# Reading a nanobody interface on a minor capsid protein, one substitution at a time

One glutamate on a helix of the minor capsid protein is the busiest point of this site: five residues of the starting nanobody touch it. A negative charge in the middle of a binding surface has to be answered by the binder, and the chain around it offers both greasy and polar neighbors.

The target sequence, which may be one domain of the protein: MSVKVTIKLDKTKISNLEKASQKAFEMTVEAVLSDIKTSAVVPKDTGELERSGFVDTSQIKNMIASIVFDTPYARRLYWHPEFNFRTDKNINAQGKWMQMYLDGDKQKFIKETYMNFLKMLSKGLIK

The starting nanobody: EVQLVESGGGLVQPGGSLRLSCTASGMVSRIVLMGWYRQAPGNQRELAATIFISGRTEYADSVKGRFTISRDKNTVYLQMNSLKPEDTAVYYCHLGIISPTGPVPEYWGQGTQVTVSS

Residues are numbered sequentially along each chain as shown, not by an antibody numbering scheme. The structures and the effects on binding alike were computed, by a structure prediction model that scored the interface; none were measured.

The glutamate is target Glu30. In the starting model, the nanobody's first loop (CDR1) lies along the same helix, near Ala31, Ser34 and Asp35. The second loop (CDR2) covers Glu30 and reaches Lys23 and Glu26. The third (CDR3) meets a second helical stretch, around Phe109, Asn116 and Phe117. Each variant below carried one substitution and was compared with the parent sequence, meaning the best design up to that point.

## The second loop over Glu30

The first variant was Phe52Leu. Phe52, in the nanobody's second loop, packed its aromatic ring against target Glu30. Leucine is also hydrophobic but has no ring. The substitution is predicted to be strongly damaging, so Phe52 stayed. The model could not place the variant with confidence, so its contacts cannot be read. A likely reason is that this spot needs the broad, flat face of an aromatic ring.

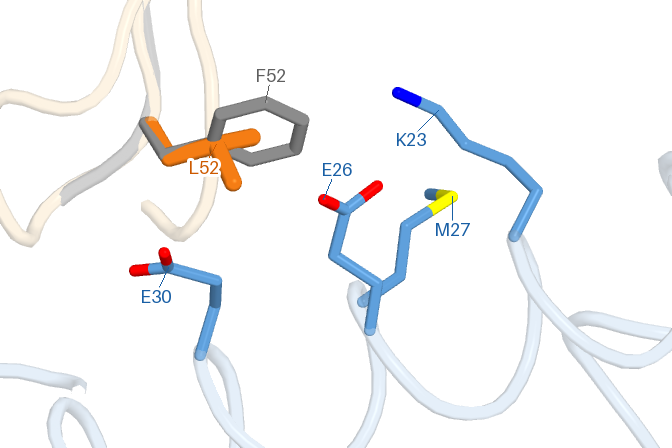
Phe52Leu laid onto the parent's pose, with the old side chain in gray, the new one in orange and target residues Lys23, Glu26, Met27 and Glu30 in blue. Here and below, any dashes link polar atoms that lie close in one sampled model; the discussion ignores those that don't recur across predictions.

The next variant, Phe52Ser, replaced the same ring with a small polar side chain. It too is predicted to bind much worse than the parent sequence, which was kept. Again there was no reliable placement to inspect. Serine offers neither ring nor bulk, which fits the inference drawn from leucine.

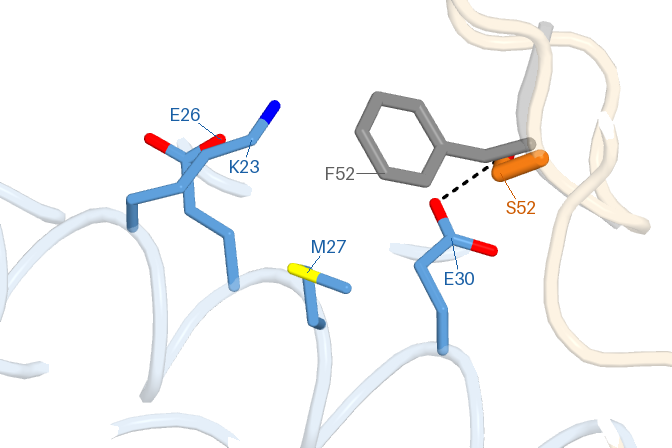
Phe52Ser, with target residues Lys23, Glu26, Met27 and Glu30.

## The first loop at Ser34

Ile31 sits in the nanobody's first loop, where its backbone hydrogen-bonded to target Ser34. The variant Ile31Asp put a charged side chain there. Predicted affinity fell sharply, and isoleucine was retained. The model gave no dependable pose. Since any residue has a backbone, the lost hydrogen bond is not a full explanation; perhaps the loop relies on a hydrophobic side chain here to hold its shape.

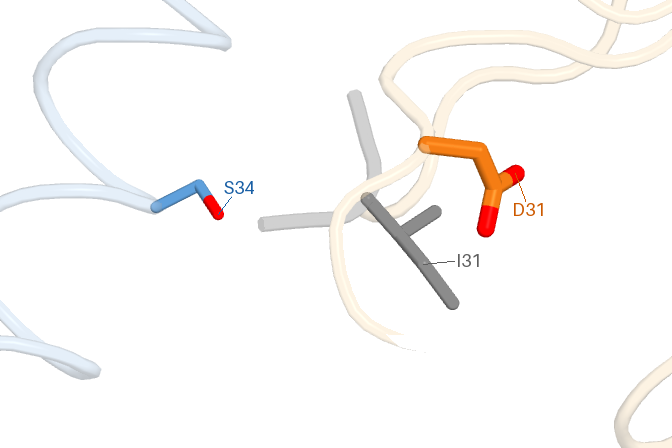
Ile31Asp, with target residue Ser34.

## The charged edge of the second loop

Glu58, at the far end of the second loop, formed a salt bridge with target Lys23 while lying close to the like-charged target Glu26. Glu58Asp kept the negative charge on a shorter side chain. The calculation disfavored it, and the parent sequence stood. Asp58 still paired with Lys23 and still sat near Glu26, but contacts shifted elsewhere: the nanobody's Ile53 no longer packed on Glu30, Ser54 left Val55, and Gly102 lost its backbone hydrogen bond to Asn116. Its Phe52 gained Met27 and Val104 gained Thr113, while Arg30 came near the like-charged Lys106. The shorter reach may have pulled the binder slightly out of place.

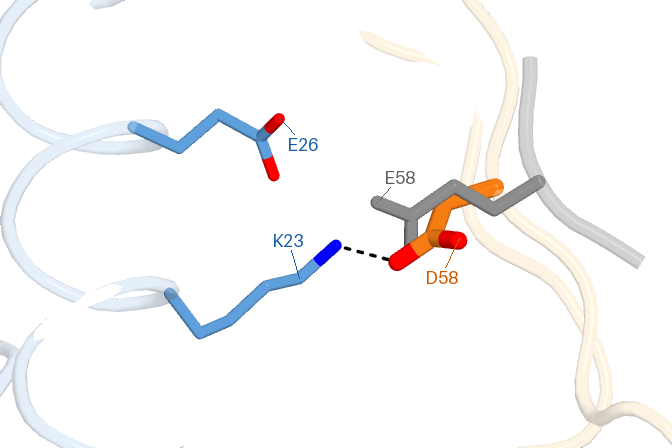
Glu58Asp, with target residues Lys23 and Glu26.

Nearby, the nanobody's Arg56 made salt bridges with target Glu26 and Glu30 and packed on Thr57. Arg56Leu exchanged that positive charge for a hydrophobic side chain. The substitution is predicted to diminish binding severely, so arginine remained. No trustworthy pose emerged. Leaving two glutamates without their positive partner is the probable cost.

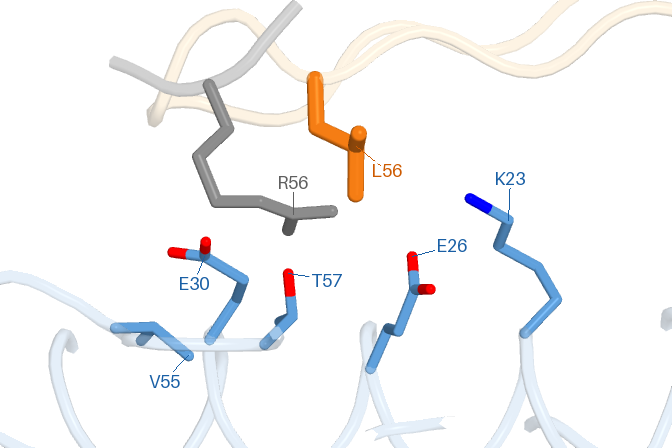
Arg56Leu, with target residues Lys23, Glu26, Glu30, Val55 and Thr57.

Arg56Tyr tested whether a large aromatic side chain could do the same job. It is also predicted to bind far worse than the parent sequence, and was not carried forward. The placement was too uncertain to interpret. Tyrosine has size and some polarity but no positive charge, so the same inference holds.

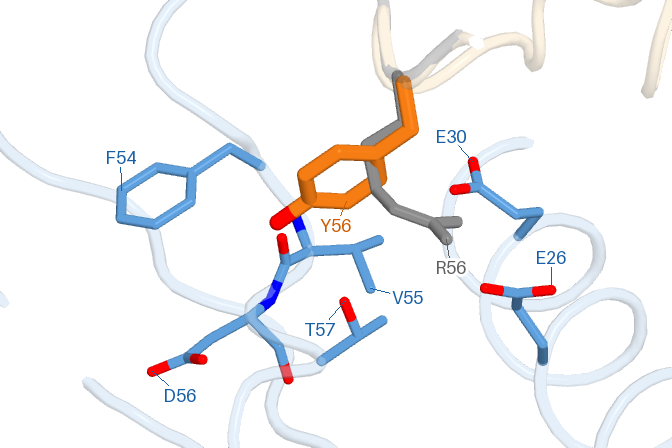
Arg56Tyr laid onto the parent's pose, with target residues Glu26, Glu30, Phe54, Val55, Asp56 and Thr57.

## The first loop along the helix

Val32, in the nanobody's first loop, packed on target Glu30 and Ala31. Val32Thr is a subtle substitution: the two side chains are close in size, but threonine carries a hydroxyl. Even so, the calculation disfavored it heavily, and valine was kept. The model had no confident arrangement to offer. The likeliest reading is that a polar group is costly in a contact that had been hydrophobic on the binder's side.

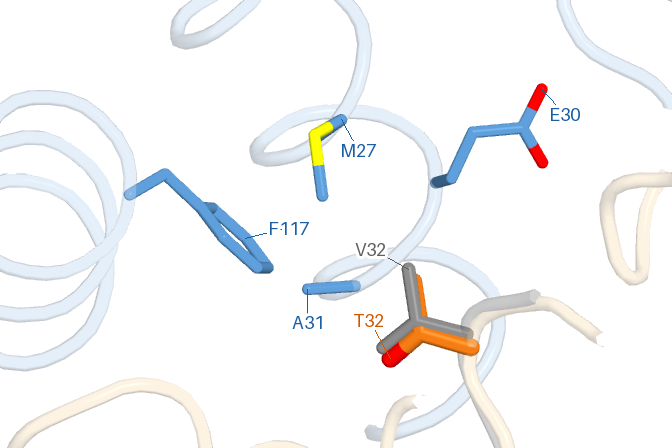
Val32Thr laid onto the parent's pose, with target residues Met27, Glu30, Ala31 and Phe117.

Two residues earlier, the nanobody's Arg30 formed a salt bridge with target Asp35 and packed on Thr38. Arg30Tyr removed the charge but kept a long side chain. Predicted affinity fell, though less drastically than for valine to threonine, and the parent sequence was unchanged. Tyr30 still packed on Thr38 but had no salt bridge with Asp35, whose unanswered negative charge plausibly accounts for the loss.

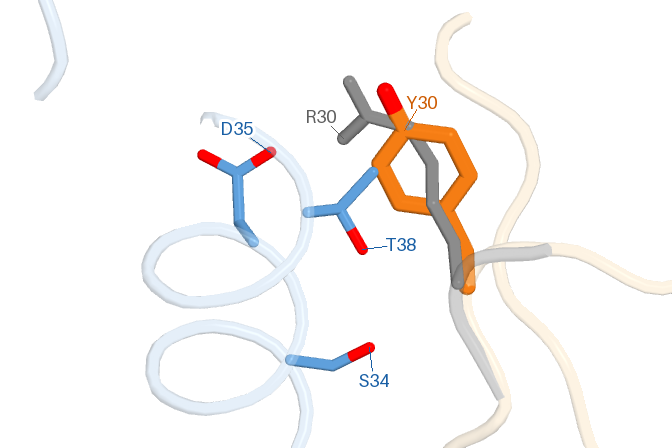
Arg30Tyr, with target residues Ser34, Asp35 and Thr38.

## The second loop, from its edge to its center

Glu58Val returned to the residue paired with target Lys23, this time removing the charge altogether. The variant is predicted to bind worse, and Glu58 was kept. Val58 packed on Lys23 and Met27, but the whole binder had settled into a different pose, so the change cannot be read from this one residue. Loss of the charge pairing with Lys23 is a reasonable suspect.

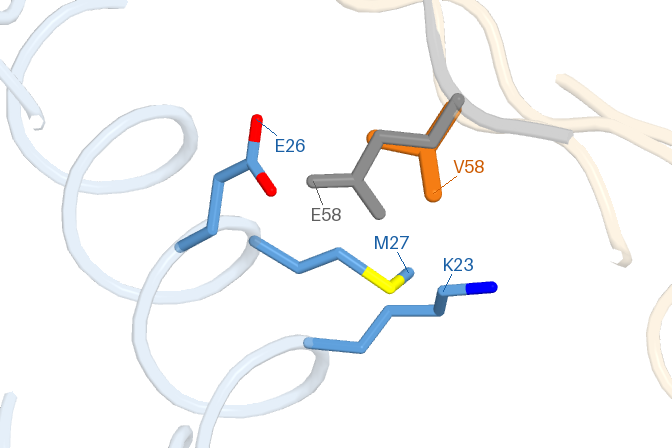
Glu58Val, with the old binder laid onto the new pose and target residues Lys23, Glu26 and Met27.

Arg56Pro put a rigid, uncharged residue where the nanobody's arginine had bridged target Glu26 and Glu30 and packed on Thr57. It is predicted to be severely damaging, and arginine stayed. Once more the pose was unreliable. Leucine, tyrosine and proline differ widely in shape but all lack a positive charge, which makes charge the simplest common explanation.

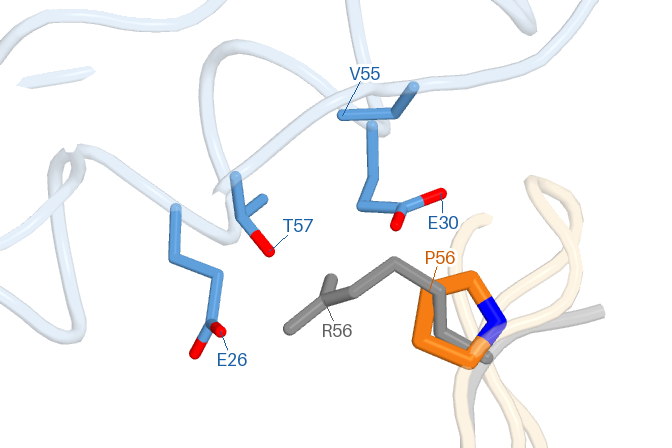
Arg56Pro laid onto the parent's pose, with target residues Glu26, Glu30, Val55 and Thr57.

Ser54, at the center of the loop, hydrogen-bonded to target Glu30 through both its backbone and its side chain, and packed on Val55. Ser54Thr kept the hydroxyl and added a single methyl group. Binding is predicted to be much weaker, and serine was retained. The model lost a confident pose here as well. Because the hydroxyl was still present, the extra bulk is the likely problem.

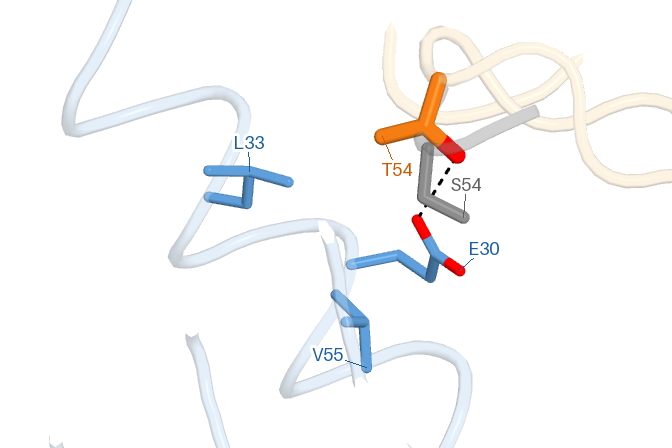
Ser54Thr, with target residues Glu30, Leu33 and Val55.

Phe52Tyr came back to the aromatic residue packed on target Glu30, keeping the ring and adding a hydroxyl. This variant is predicted to bind better, and Tyr52 became part of the parent sequence. Its listed contact was the same, packing on Glu30, so the contacts alone do not explain the gain. The hydroxyl may simply suit a neighborhood rich in charged side chains.

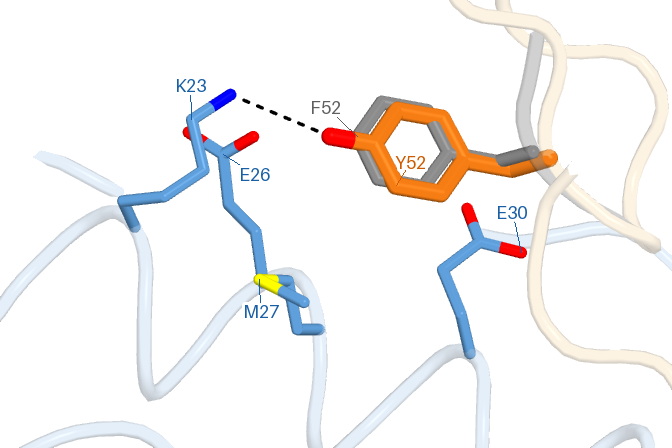
Phe52Tyr, with target residues Lys23, Glu26, Met27 and Glu30.

## The third loop, and the ring at position 52

Pro103 lies in the nanobody's third loop, where it made only slight contact with target Asn116. Pro103Ile swapped the rigid ring of proline for a flexible hydrophobic side chain. The calculation favored it, and Ile103 joined Tyr52 in the parent sequence. The new residue touched Asn116 no more than the old one had. Elsewhere, the nanobody's Ile98 gained packing on Thr113 while Ile53 lost Ser34. That exchange does not clearly explain the improvement; an effect on the loop's own shape is possible.

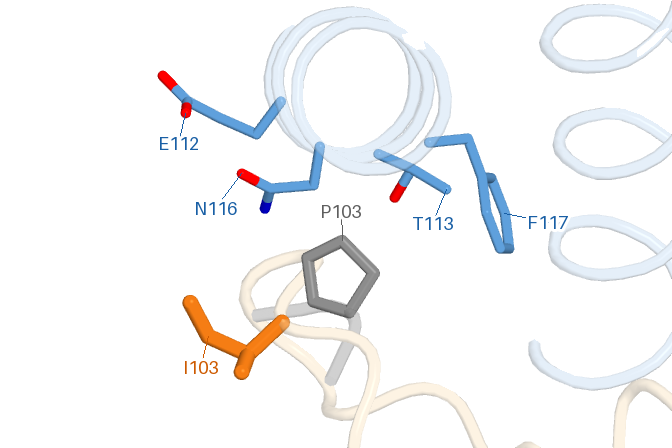
Pro103Ile, with target residues Glu112, Thr113, Asn116 and Phe117.

Tyr52Phe then removed the hydroxyl again, now with Ile103 present. In this parent sequence Tyr52 packed on target Met27 and Glu30. The reversal is predicted to cut affinity greatly, and Tyr52 was kept. Phe52 held its packing on Glu30 but not on Met27. The result agrees with the earlier comparison in a different background, supporting the idea that a ring with a polar group suits this spot best.

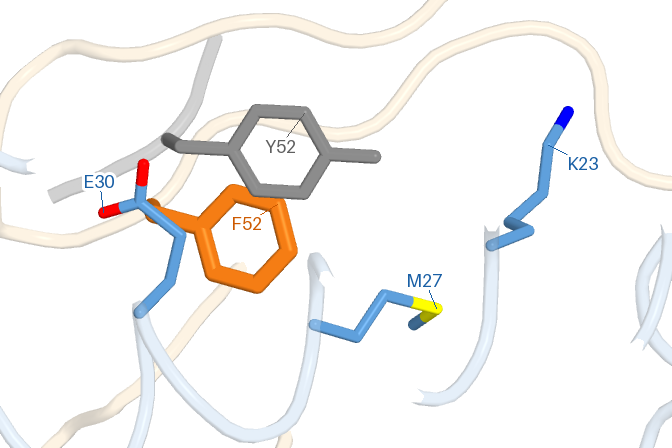
Tyr52Phe, with target residues Lys23, Met27 and Glu30.

Ile98, also in the third loop, packed on target Ala31, Phe109 and Thr113. Ile98Val shortened it by one carbon while leaving it hydrophobic. The substitution is predicted to be advantageous, and Val98 was carried forward with Tyr52 and Ile103. Val98 kept Ala31 and Phe109 but gave up Thr113; meanwhile the nanobody's Ile53 regained Ser34 and Val104 packed on Asn116. A slimmer side chain may let the neighboring residues settle more closely.

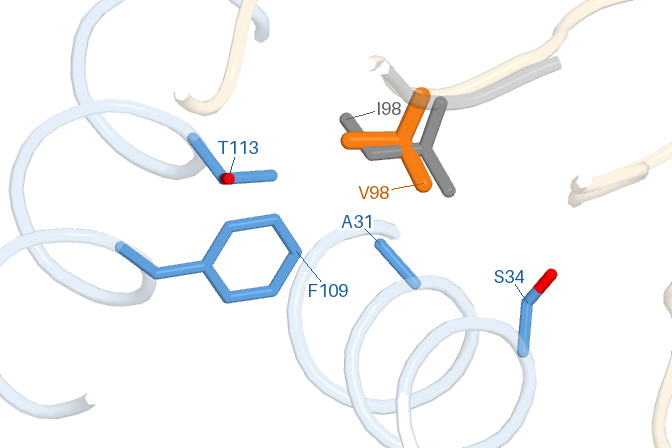
Ile98Val, with target residues Ala31, Ser34, Phe109 and Thr113.

## The first and third loops at their backbone contacts

Ile31Gly revisited the nanobody residue whose backbone hydrogen-bonded to target Ser34, this time deleting the side chain. The variant is predicted to bind far worse, and Ile31 stayed. Gly31 made only faint contact with Ser34, and the neighboring Arg30 no longer packed on Asp35. Like aspartate, glycine lacks a hydrophobic side chain, and it also makes a loop more flexible, so a loosened loop is a fair inference.

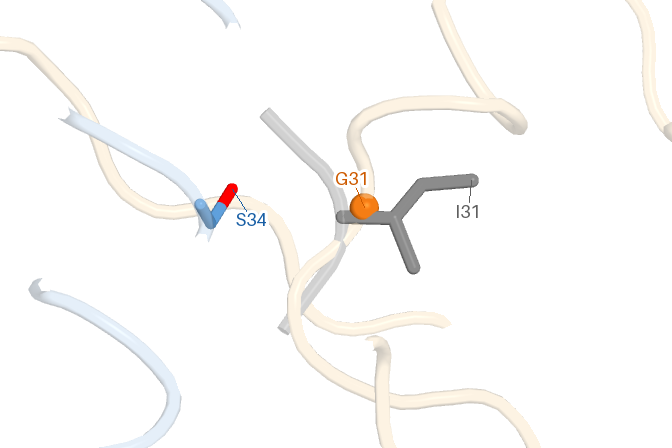
Ile31Gly, with target residue Ser34.

Gly102, in the third loop, gave a backbone hydrogen bond to target Asn116. Gly102Asn added a polar side chain to that spot. Predicted binding dropped steeply, and glycine was kept. Yet Asn102 retained the backbone bond, packed on Phe109 and Glu112, and hydrogen-bonded to Glu112 and Thr113; the one listed loss was Val104's packing on Asn116. New contacts, then, did not amount to a better prediction. Crowding by the larger side chain is a possible cause.

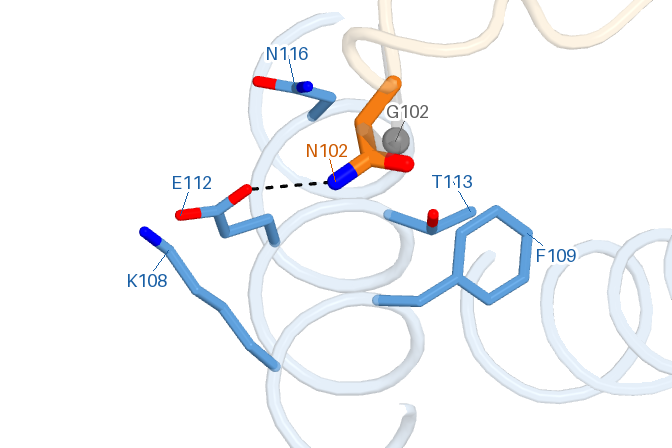
Gly102Asn, with target residues Lys108, Phe109, Glu112, Thr113 and Asn116.

## The design as a whole

The best design carries Phe52Tyr, Pro103Ile and Ile98Val, and is predicted to bind far better than the starting nanobody.

Its sequence: EVQLVESGGGLVQPGGSLRLSCTASGMVSRIVLMGWYRQAPGNQRELAATIYISGRTEYADSVKGRFTISRDKNTVYLQMNSLKPEDTAVYYCHLGIVSPTGIVPEYWGQGTQVTVSS

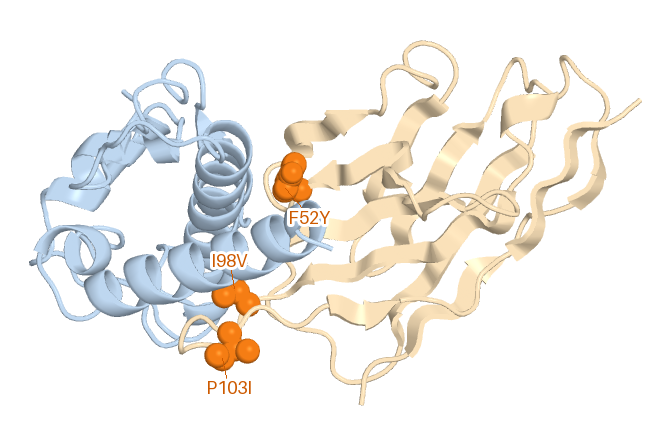
The whole final complex, with the target in pale blue, the binder in pale orange and the side chains that differ from the start shown as orange spheres.

## What this target wants from a binder

The predictions favor a binder that answers the charges on the helix. Position 56 wants a positive side chain facing target Glu26 and Glu30; all three uncharged replacements were heavily disfavored. Position 30 also appears to want arginine, opposite Asp35, though only tyrosine was tried instead. Position 58 favors glutamate facing Lys23: aspartate kept the charge but not the length, valine kept neither, and both were predicted to be worse.

Between these charges, fit matters. Position 52 favors an aromatic ring, and tyrosine over phenylalanine in both backgrounds tested. Position 54 favors small serine, with even one more methyl group disfavored. In the first loop, position 32 favors hydrophobic valine over threonine, and position 31 favors isoleucine over a charged residue or none at all, although its recorded contact came from the backbone.

In the third loop, position 98 favors a compact hydrophobic side chain, and position 102 favors glycine over asparagine. Isoleucine beat proline at position 103, for reasons the contacts leave open. The nanobody's Ile53, Val104 and Glu106 also touch the target, but they were never substituted, so their importance remains untested.

What the predictions advise against is removing a charge that has a partner, adding bulk where the loops sit close to the helix, and trusting a longer list of contacts to mean a stronger interface.